The starting design is an antibody Fv that sits on a largely acidic patch of loops, strands and helix in the chromosome partitioning protein ParB from an Anaerolineae bacterium. All structures and binding effects here are inferred by computation, not measured.

Target: MTEEFTEHGFIDSDEENLYYWKAVTLWKLAESMPIEHIPLESFDWTNENFQCEALSSPPLWRDIGDHAKRIFAADLQYPIVMSAEGHVMDGMHRILKCYAFGLPTVKAVRFTTNPPPDRIVPINKAQK

Starting design: VH: EVQLVQSGAEVKKPGASVKVSCEASGYTLTSYRINWVRQATGQGPEWMGWMNARYGNTGYAQKFQGRVTLTGDTSISTAYMELSSLRSEDTAVYYCARGPDSRSQLKTEGLDLWGRGTLVTVSS VL: DIVMTQSPSILSASVGDRVTITCRASQTIYYYLAWYQQKPAEAPKLLIYKASKLQSGVPSRFSGSGSGTEFTLTISSLQPDDFGIYYCQQAYRYPLNFGQGTKVEIK

Numbering is sequential along each chain, and residues without a VH or VL label belong to the target. CDR-H3 lies at the centre of the interface. VH Arg103 forms a salt bridge with Asp12, while VH Ser104 to Lys107 run between the target stretches Glu41 to Asp44 and Glu85 to Val88, hydrogen bonding to their backbones. Around this core, VH Arg33 and VL Tyr94 meet Asp44, VH Trp50 rests on Asn47, VL Arg93 pairs with Glu41, and VL Tyr30, Tyr32 and Tyr92 gather around Pro39.

Trial 1 makes VH S104Q in CDR-H3, and predicted binding is far weaker than for the start. The serine hydrogen bonds to the Glu85 backbone and lies against Gly86, whereas the glutamine variant cannot be placed reliably. A longer side chain may not fit so close to the target's main chain. The start remains the running best.

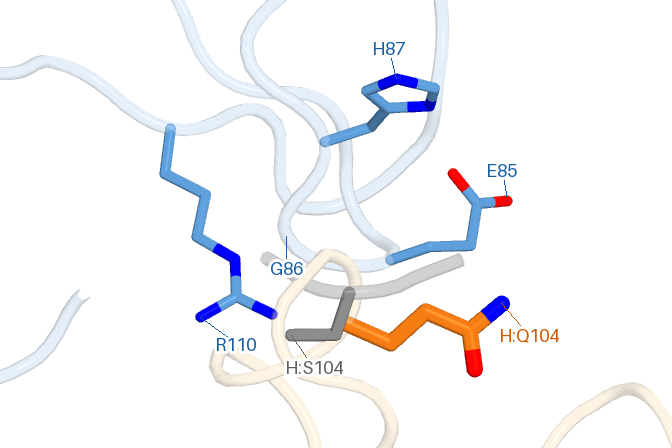
VH S104Q near Glu85, Gly86, His87 and Arg110, with the old side chain gray, the new one orange and target residues blue. Dashes in these pictures mark polar contacts in a single prediction; the discussion ignores those that don't recur across predictions.

Trial 2, VL Y31K in CDR-L1, gives a predicted gain. The tyrosine only grazes Glu36, and the lysine finds no lasting partner. Elsewhere, VH Lys107 settles against Asp44 and VH Gln105 leaves Phe50. Added positive charge may suit this acidic surface, but the contacts offer no clear explanation. The mutation is carried forward.

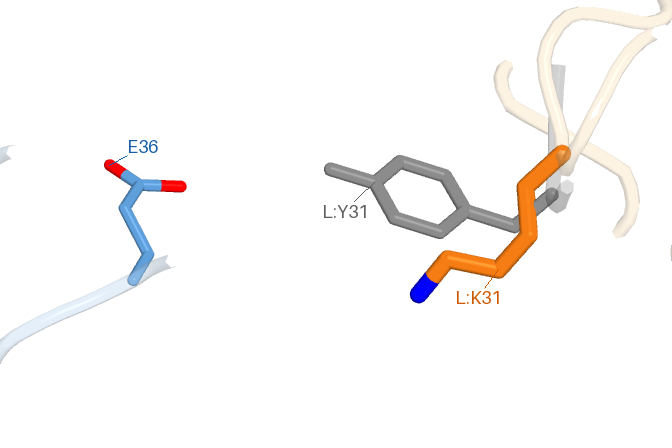
VL Y31K beside the target's Glu36.

Trial 3 combines VH Q105P in CDR-H3 with VL Y94K in CDR-L3 and is predicted to bind far worse. In the running best, VH Gln105 bonds backbone to backbone with Asp44 and Gly86, and VL Tyr94 hydrogen bonds to Asp44. Proline lacks a backbone NH and could disrupt that pairing, but with no trustworthy pose, this trial cannot divide the blame. Neither mutation is kept.

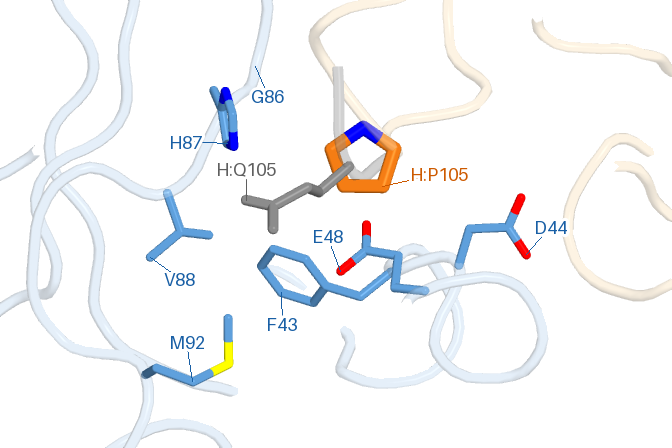
VH Q105P among target residues including Asp44, Glu48, Gly86 and Val88.

Trial 4 pairs VH R33E in CDR-H1 with VH R54S in CDR-H2, for a large predicted loss. VH Arg33 forms a salt bridge with Asp44, while VH Arg54 pairs with Asp12 and bonds to the Ser13 backbone. The variant's placement is uncertain. Removing both positive charges and setting a carboxylate near Asp44 is plausibly costly, though the effects are not separated. Both arginines stay.

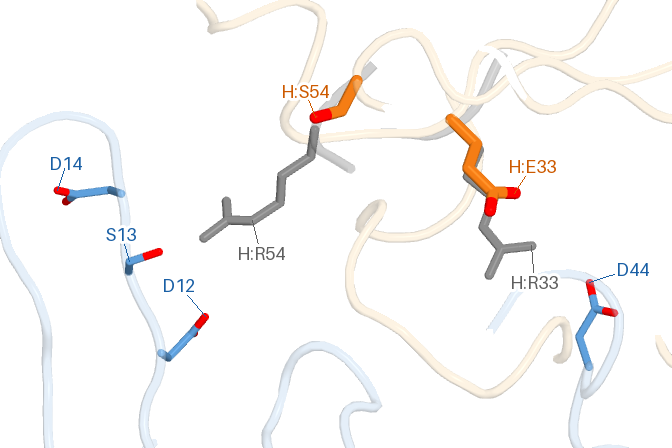
VH R33E and R54S with the target's Asp12, Ser13, Asp14 and Asp44.

In trial 5, VH L106K in CDR-H3, the modelled interaction gets much weaker. Leucine nestles against Ser42, Phe43 and Met82, and no dependable pose emerges with lysine. The likely cost is burying a charge in a mostly nonpolar spot. The mutation is dropped.

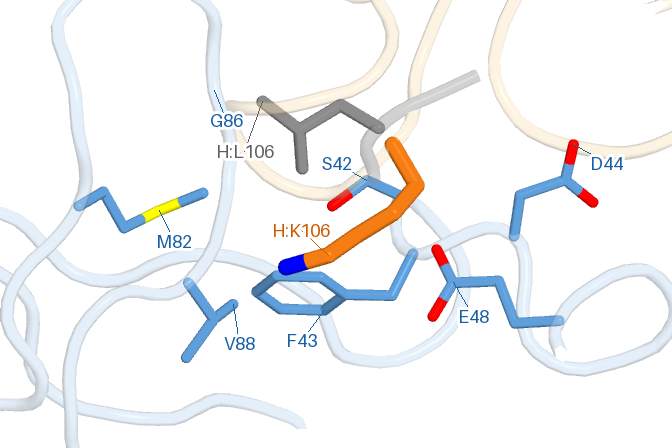
VH L106K with target residues including Ser42, Phe43 and Met82.

Trial 6 introduces VH S104D and, in CDR-L1, VL Y30I, and predicted binding is far weaker. The original residues contact the Glu85 backbone and Pro39, respectively, but the new complex is too uncertain to read. A charged aspartate cannot donate serine's hydrogen bond and may repel Glu85, although the isoleucine could also contribute. Both are set aside.

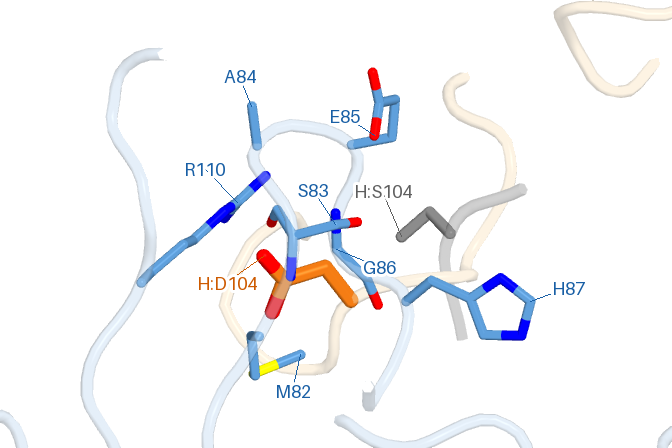
VH S104D beside the target's Met82 to His87 stretch and Arg110.

Trial 7, VH L106Q, leaves predicted binding about the same. Glutamine still lies against Ser42 and Met82, trading the Phe43 contact for a hydrogen bond to Ser42. Set beside the lysine result, this suggests that the site tolerates polarity more readily than positive charge. The running best keeps leucine.

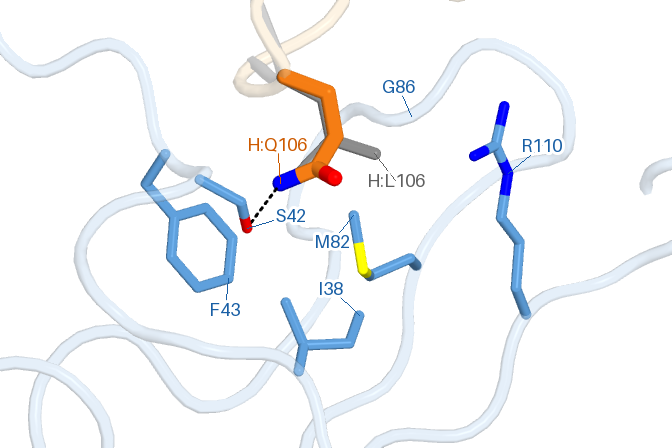
VH L106Q with target residues including Ile38, Ser42, Phe43 and Met82.

Trial 8 makes VH Q105N, which is predicted to bind better. Asparagine preserves the main-chain pairing with Asp44 and Gly86, the packing against His87 and Val88, and the hydrogen bond to the Val88 backbone. The bond to Glu48 disappears, as does that between VH Asn57 and Asn47. The shorter amide may fit with less strain, but the contacts alone do not explain the gain. The mutation joins the running best.

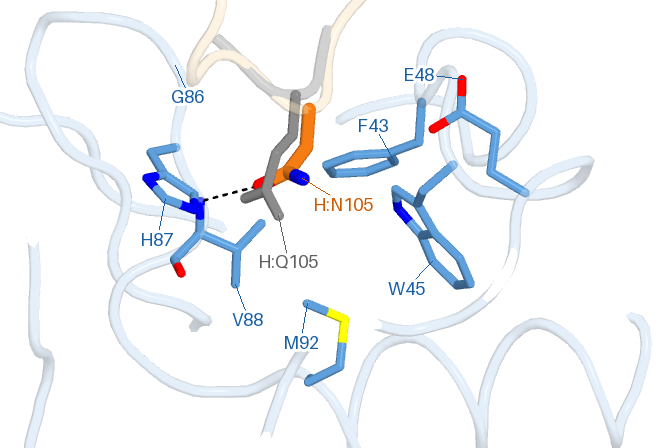
VH Q105N among target residues including Glu48, Gly86, His87 and Val88.

With VH T28K in CDR-H1 and VL Y32S in CDR-L1, trial 9 makes the modelled interaction stronger. The threonine has no stable target contact, whereas the lysine reaches Glu15 to form a salt bridge. The serine gives up the tyrosine's packing against Pro39 and Ser42 and only brushes the latter. Meanwhile, VH Asn105 gains a hydrogen bond to Glu48 and VH Arg103 leaves His87. The new charge pair is a plausible contributor, but neither mutation is tested alone. Both are carried forward.

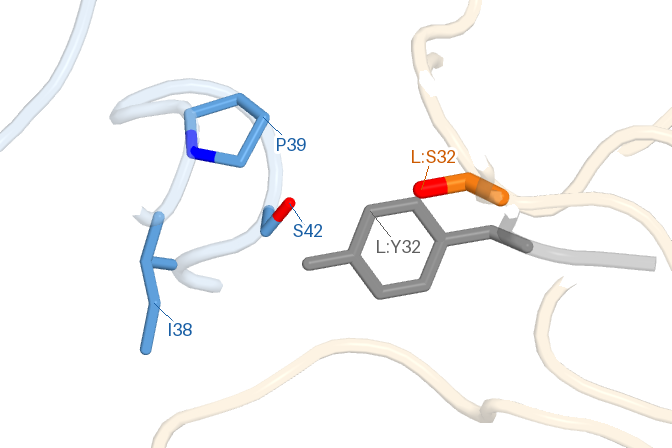
VL Y32S beside the target's Ile38, Pro39 and Ser42.

Trial 10, VL Y92D in CDR-L3, brings a predicted loss. The aromatic ring covers Pro39 and Glu41, while aspartate scarcely reaches Glu41, and neighbouring VL Arg93 loses its salt bridge to that residue. Lost packing and an acid facing an acid probably both count. Tyrosine stays.

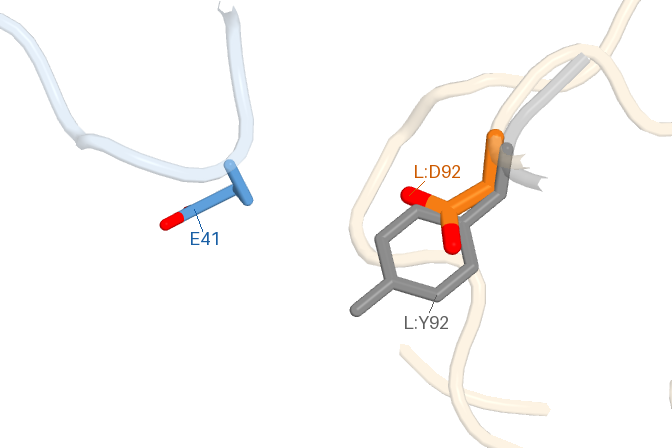
VL Y92D beside the target's Glu41.

Trial 11 makes VH S104A and is predicted to bind far worse than the running best. Alanine still touches Gly86 but cannot hydrogen bond through its side chain to the Glu85 backbone, and renewed contact between VH Arg103 and His87 does not compensate. Together with the glutamine and aspartate variants, this suggests a need for both small size and a hydrogen bond donor. Serine is retained.

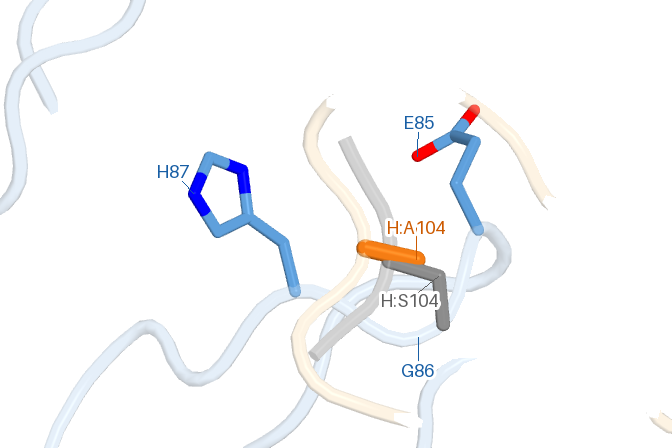
VH S104A with the target's Glu85, Gly86 and His87.

In trial 12, VH L106V, predicted binding is weaker. Valine holds on to Ser42 and Phe43 but falls short of Met82. Leucine and glutamine both reach that methionine, so the position seems to need length without the charge that lysine brings. The running best is unchanged.

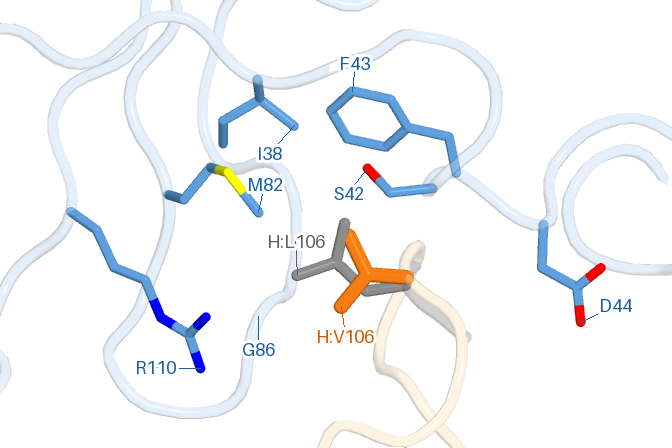
VH L106V with target residues including Ser42, Phe43 and Met82.

Trial 13, VH R103Q in CDR-H3, produces a large predicted loss. In the running best, the arginine forms salt bridges with Asp12 and Glu85 and lies along the latter. The variant has no reliable pose, but a neutral amide presumably cannot replace a positive charge between these acids. Arginine stays.

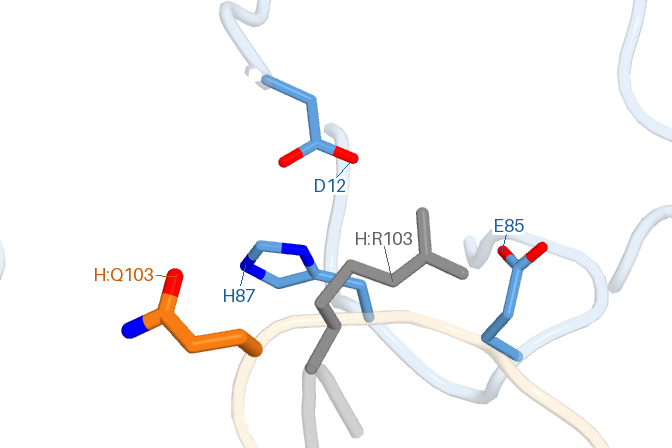
VH R103Q with the target's Asp12, Glu85 and His87.

Trial 14 makes VL Y30R, with little change in predicted binding. Arginine rests on Pro39 as tyrosine does. VL Tyr92 slips off Pro39, and the salt bridges from VH Arg103 to Asp12 and from VH Glu109 to Arg110 are lost. Either these contacts are dispensable or the added charge offsets them. The mutation is not adopted.

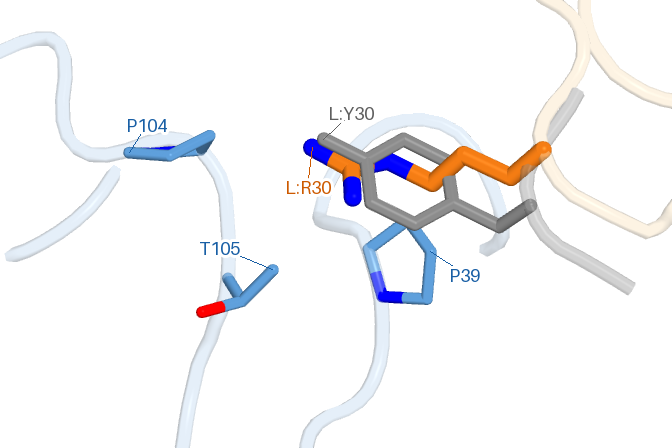
VL Y30R near the target's Pro39, Pro104 and Thr105.

In trial 15, VL Y30F, the modelled interaction is essentially unchanged. Phenylalanine keeps the Pro39 contact and adds Thr105, while VH Arg103 touches His87 and VH Ser104 gains a bond to the Gly86 backbone. These additions bring no clear benefit, and the tyrosine hydroxyl appears unnecessary. The running best keeps tyrosine.

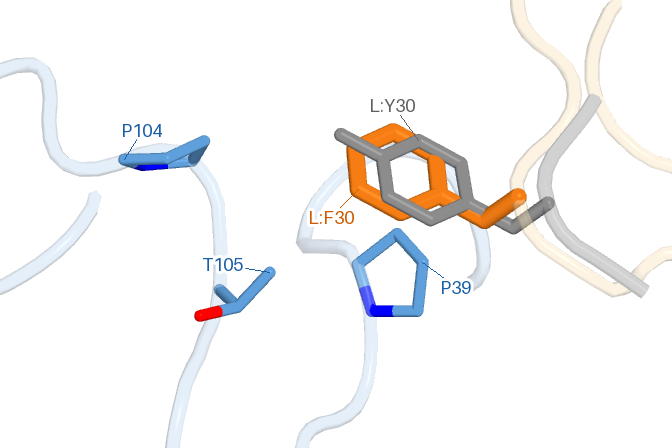
VL Y30F near the target's Pro39, Pro104 and Thr105.

Trial 16 tests VL Y94K alone, and predicted binding is much weaker. Tyrosine both lies against Asp44 and hydrogen bonds to it, whereas lysine makes no persistent target contact. Among other shifts, VH Trp50 leaves Asn47 and VH Glu109 parts from Arg110. Positive charge near an acid is apparently no substitute for a well-placed ring and hydroxyl. This mutation could account for the loss in trial 3, leaving the proline's own effect unknown. It is discarded.

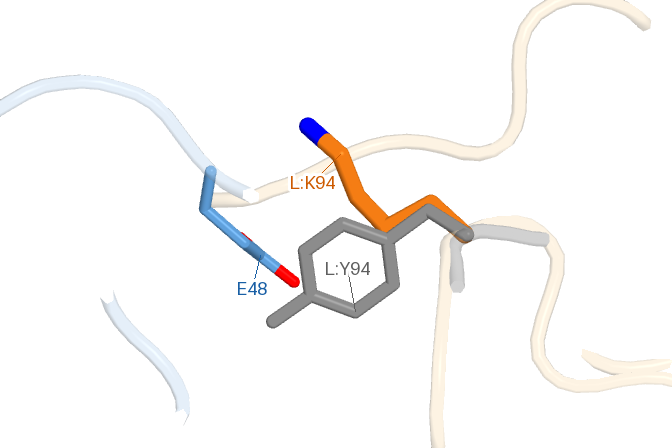
VL Y94K with the target's Glu48.

Trial 17, VH R54Y, is predicted to bind worse. The arginine's salt bridge to Asp12 and hydrogen bond to the Ser13 backbone give way to a glancing contact with Ser13. The site seems to favor a charged donor over aromatic bulk, consistent with trial 4. Arginine is retained.

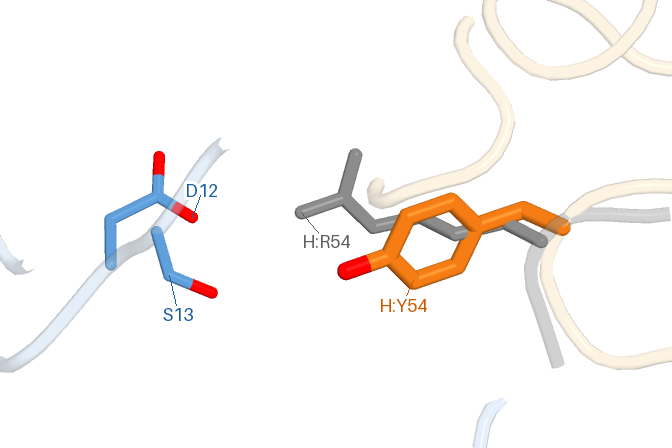
VH R54Y beside the target's Asp12 and Ser13.

The overall best is the design from trial 9, carrying VH T28K and Q105N with VL Y31K and Y32S. It is predicted to bind far better than the start, and its interface is modelled with confidence.

Final design: VH: EVQLVQSGAEVKKPGASVKVSCEASGYKLTSYRINWVRQATGQGPEWMGWMNARYGNTGYAQKFQGRVTLTGDTSISTAYMELSSLRSEDTAVYYCARGPDSRSNLKTEGLDLWGRGTLVTVSS VL: DIVMTQSPSILSASVGDRVTITCRASQTIYKSLAWYQQKPAEAPKLLIYKASKLQSGVPSRFSGSGSGTEFTLTISSLQPDDFGIYYCQQAYRYPLNFGQGTKVEIK

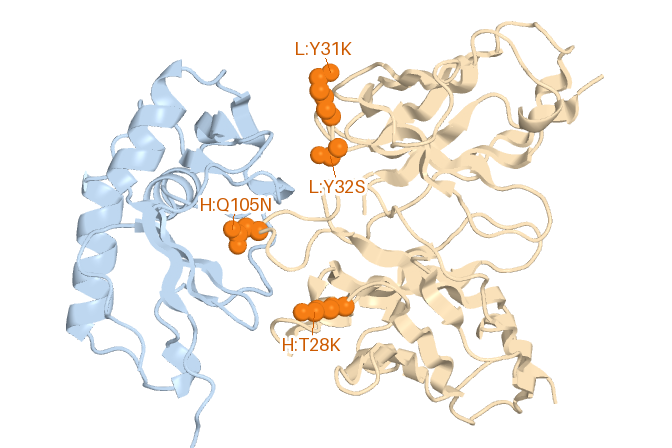
The whole final complex, with the target pale blue, the binder pale orange and the side chains that differ from the start as orange spheres.

Against this target, the predictions favor a CDR-H3 fitted closely to the exposed backbone around Asp44 and Gly86. That means a small hydrogen bond donor, serine, at VH 104, asparagine over glutamine at VH 105, and an uncharged side chain long enough to reach Met82, such as leucine or glutamine, at VH 106. Around this core, they favor arginine at VH 54 and VH 103, facing Asp12 and Glu85, and lysine over tyrosine at VL 31. VH Arg33 and VH Lys28 fit the same pattern of positive charge, though they, like VL Ser32, are tested only in pairs. Tyrosine is preferred at VL 92 and VL 94, against Glu41 and Asp44, while VL 30 accepts tyrosine, phenylalanine or arginine over Pro39. The predictions argue against adding acids beside the target's acids, enlarging VH Ser104 or removing its hydroxyl, and placing lysine where it displaces close packing, as at VH 106 and VL 94.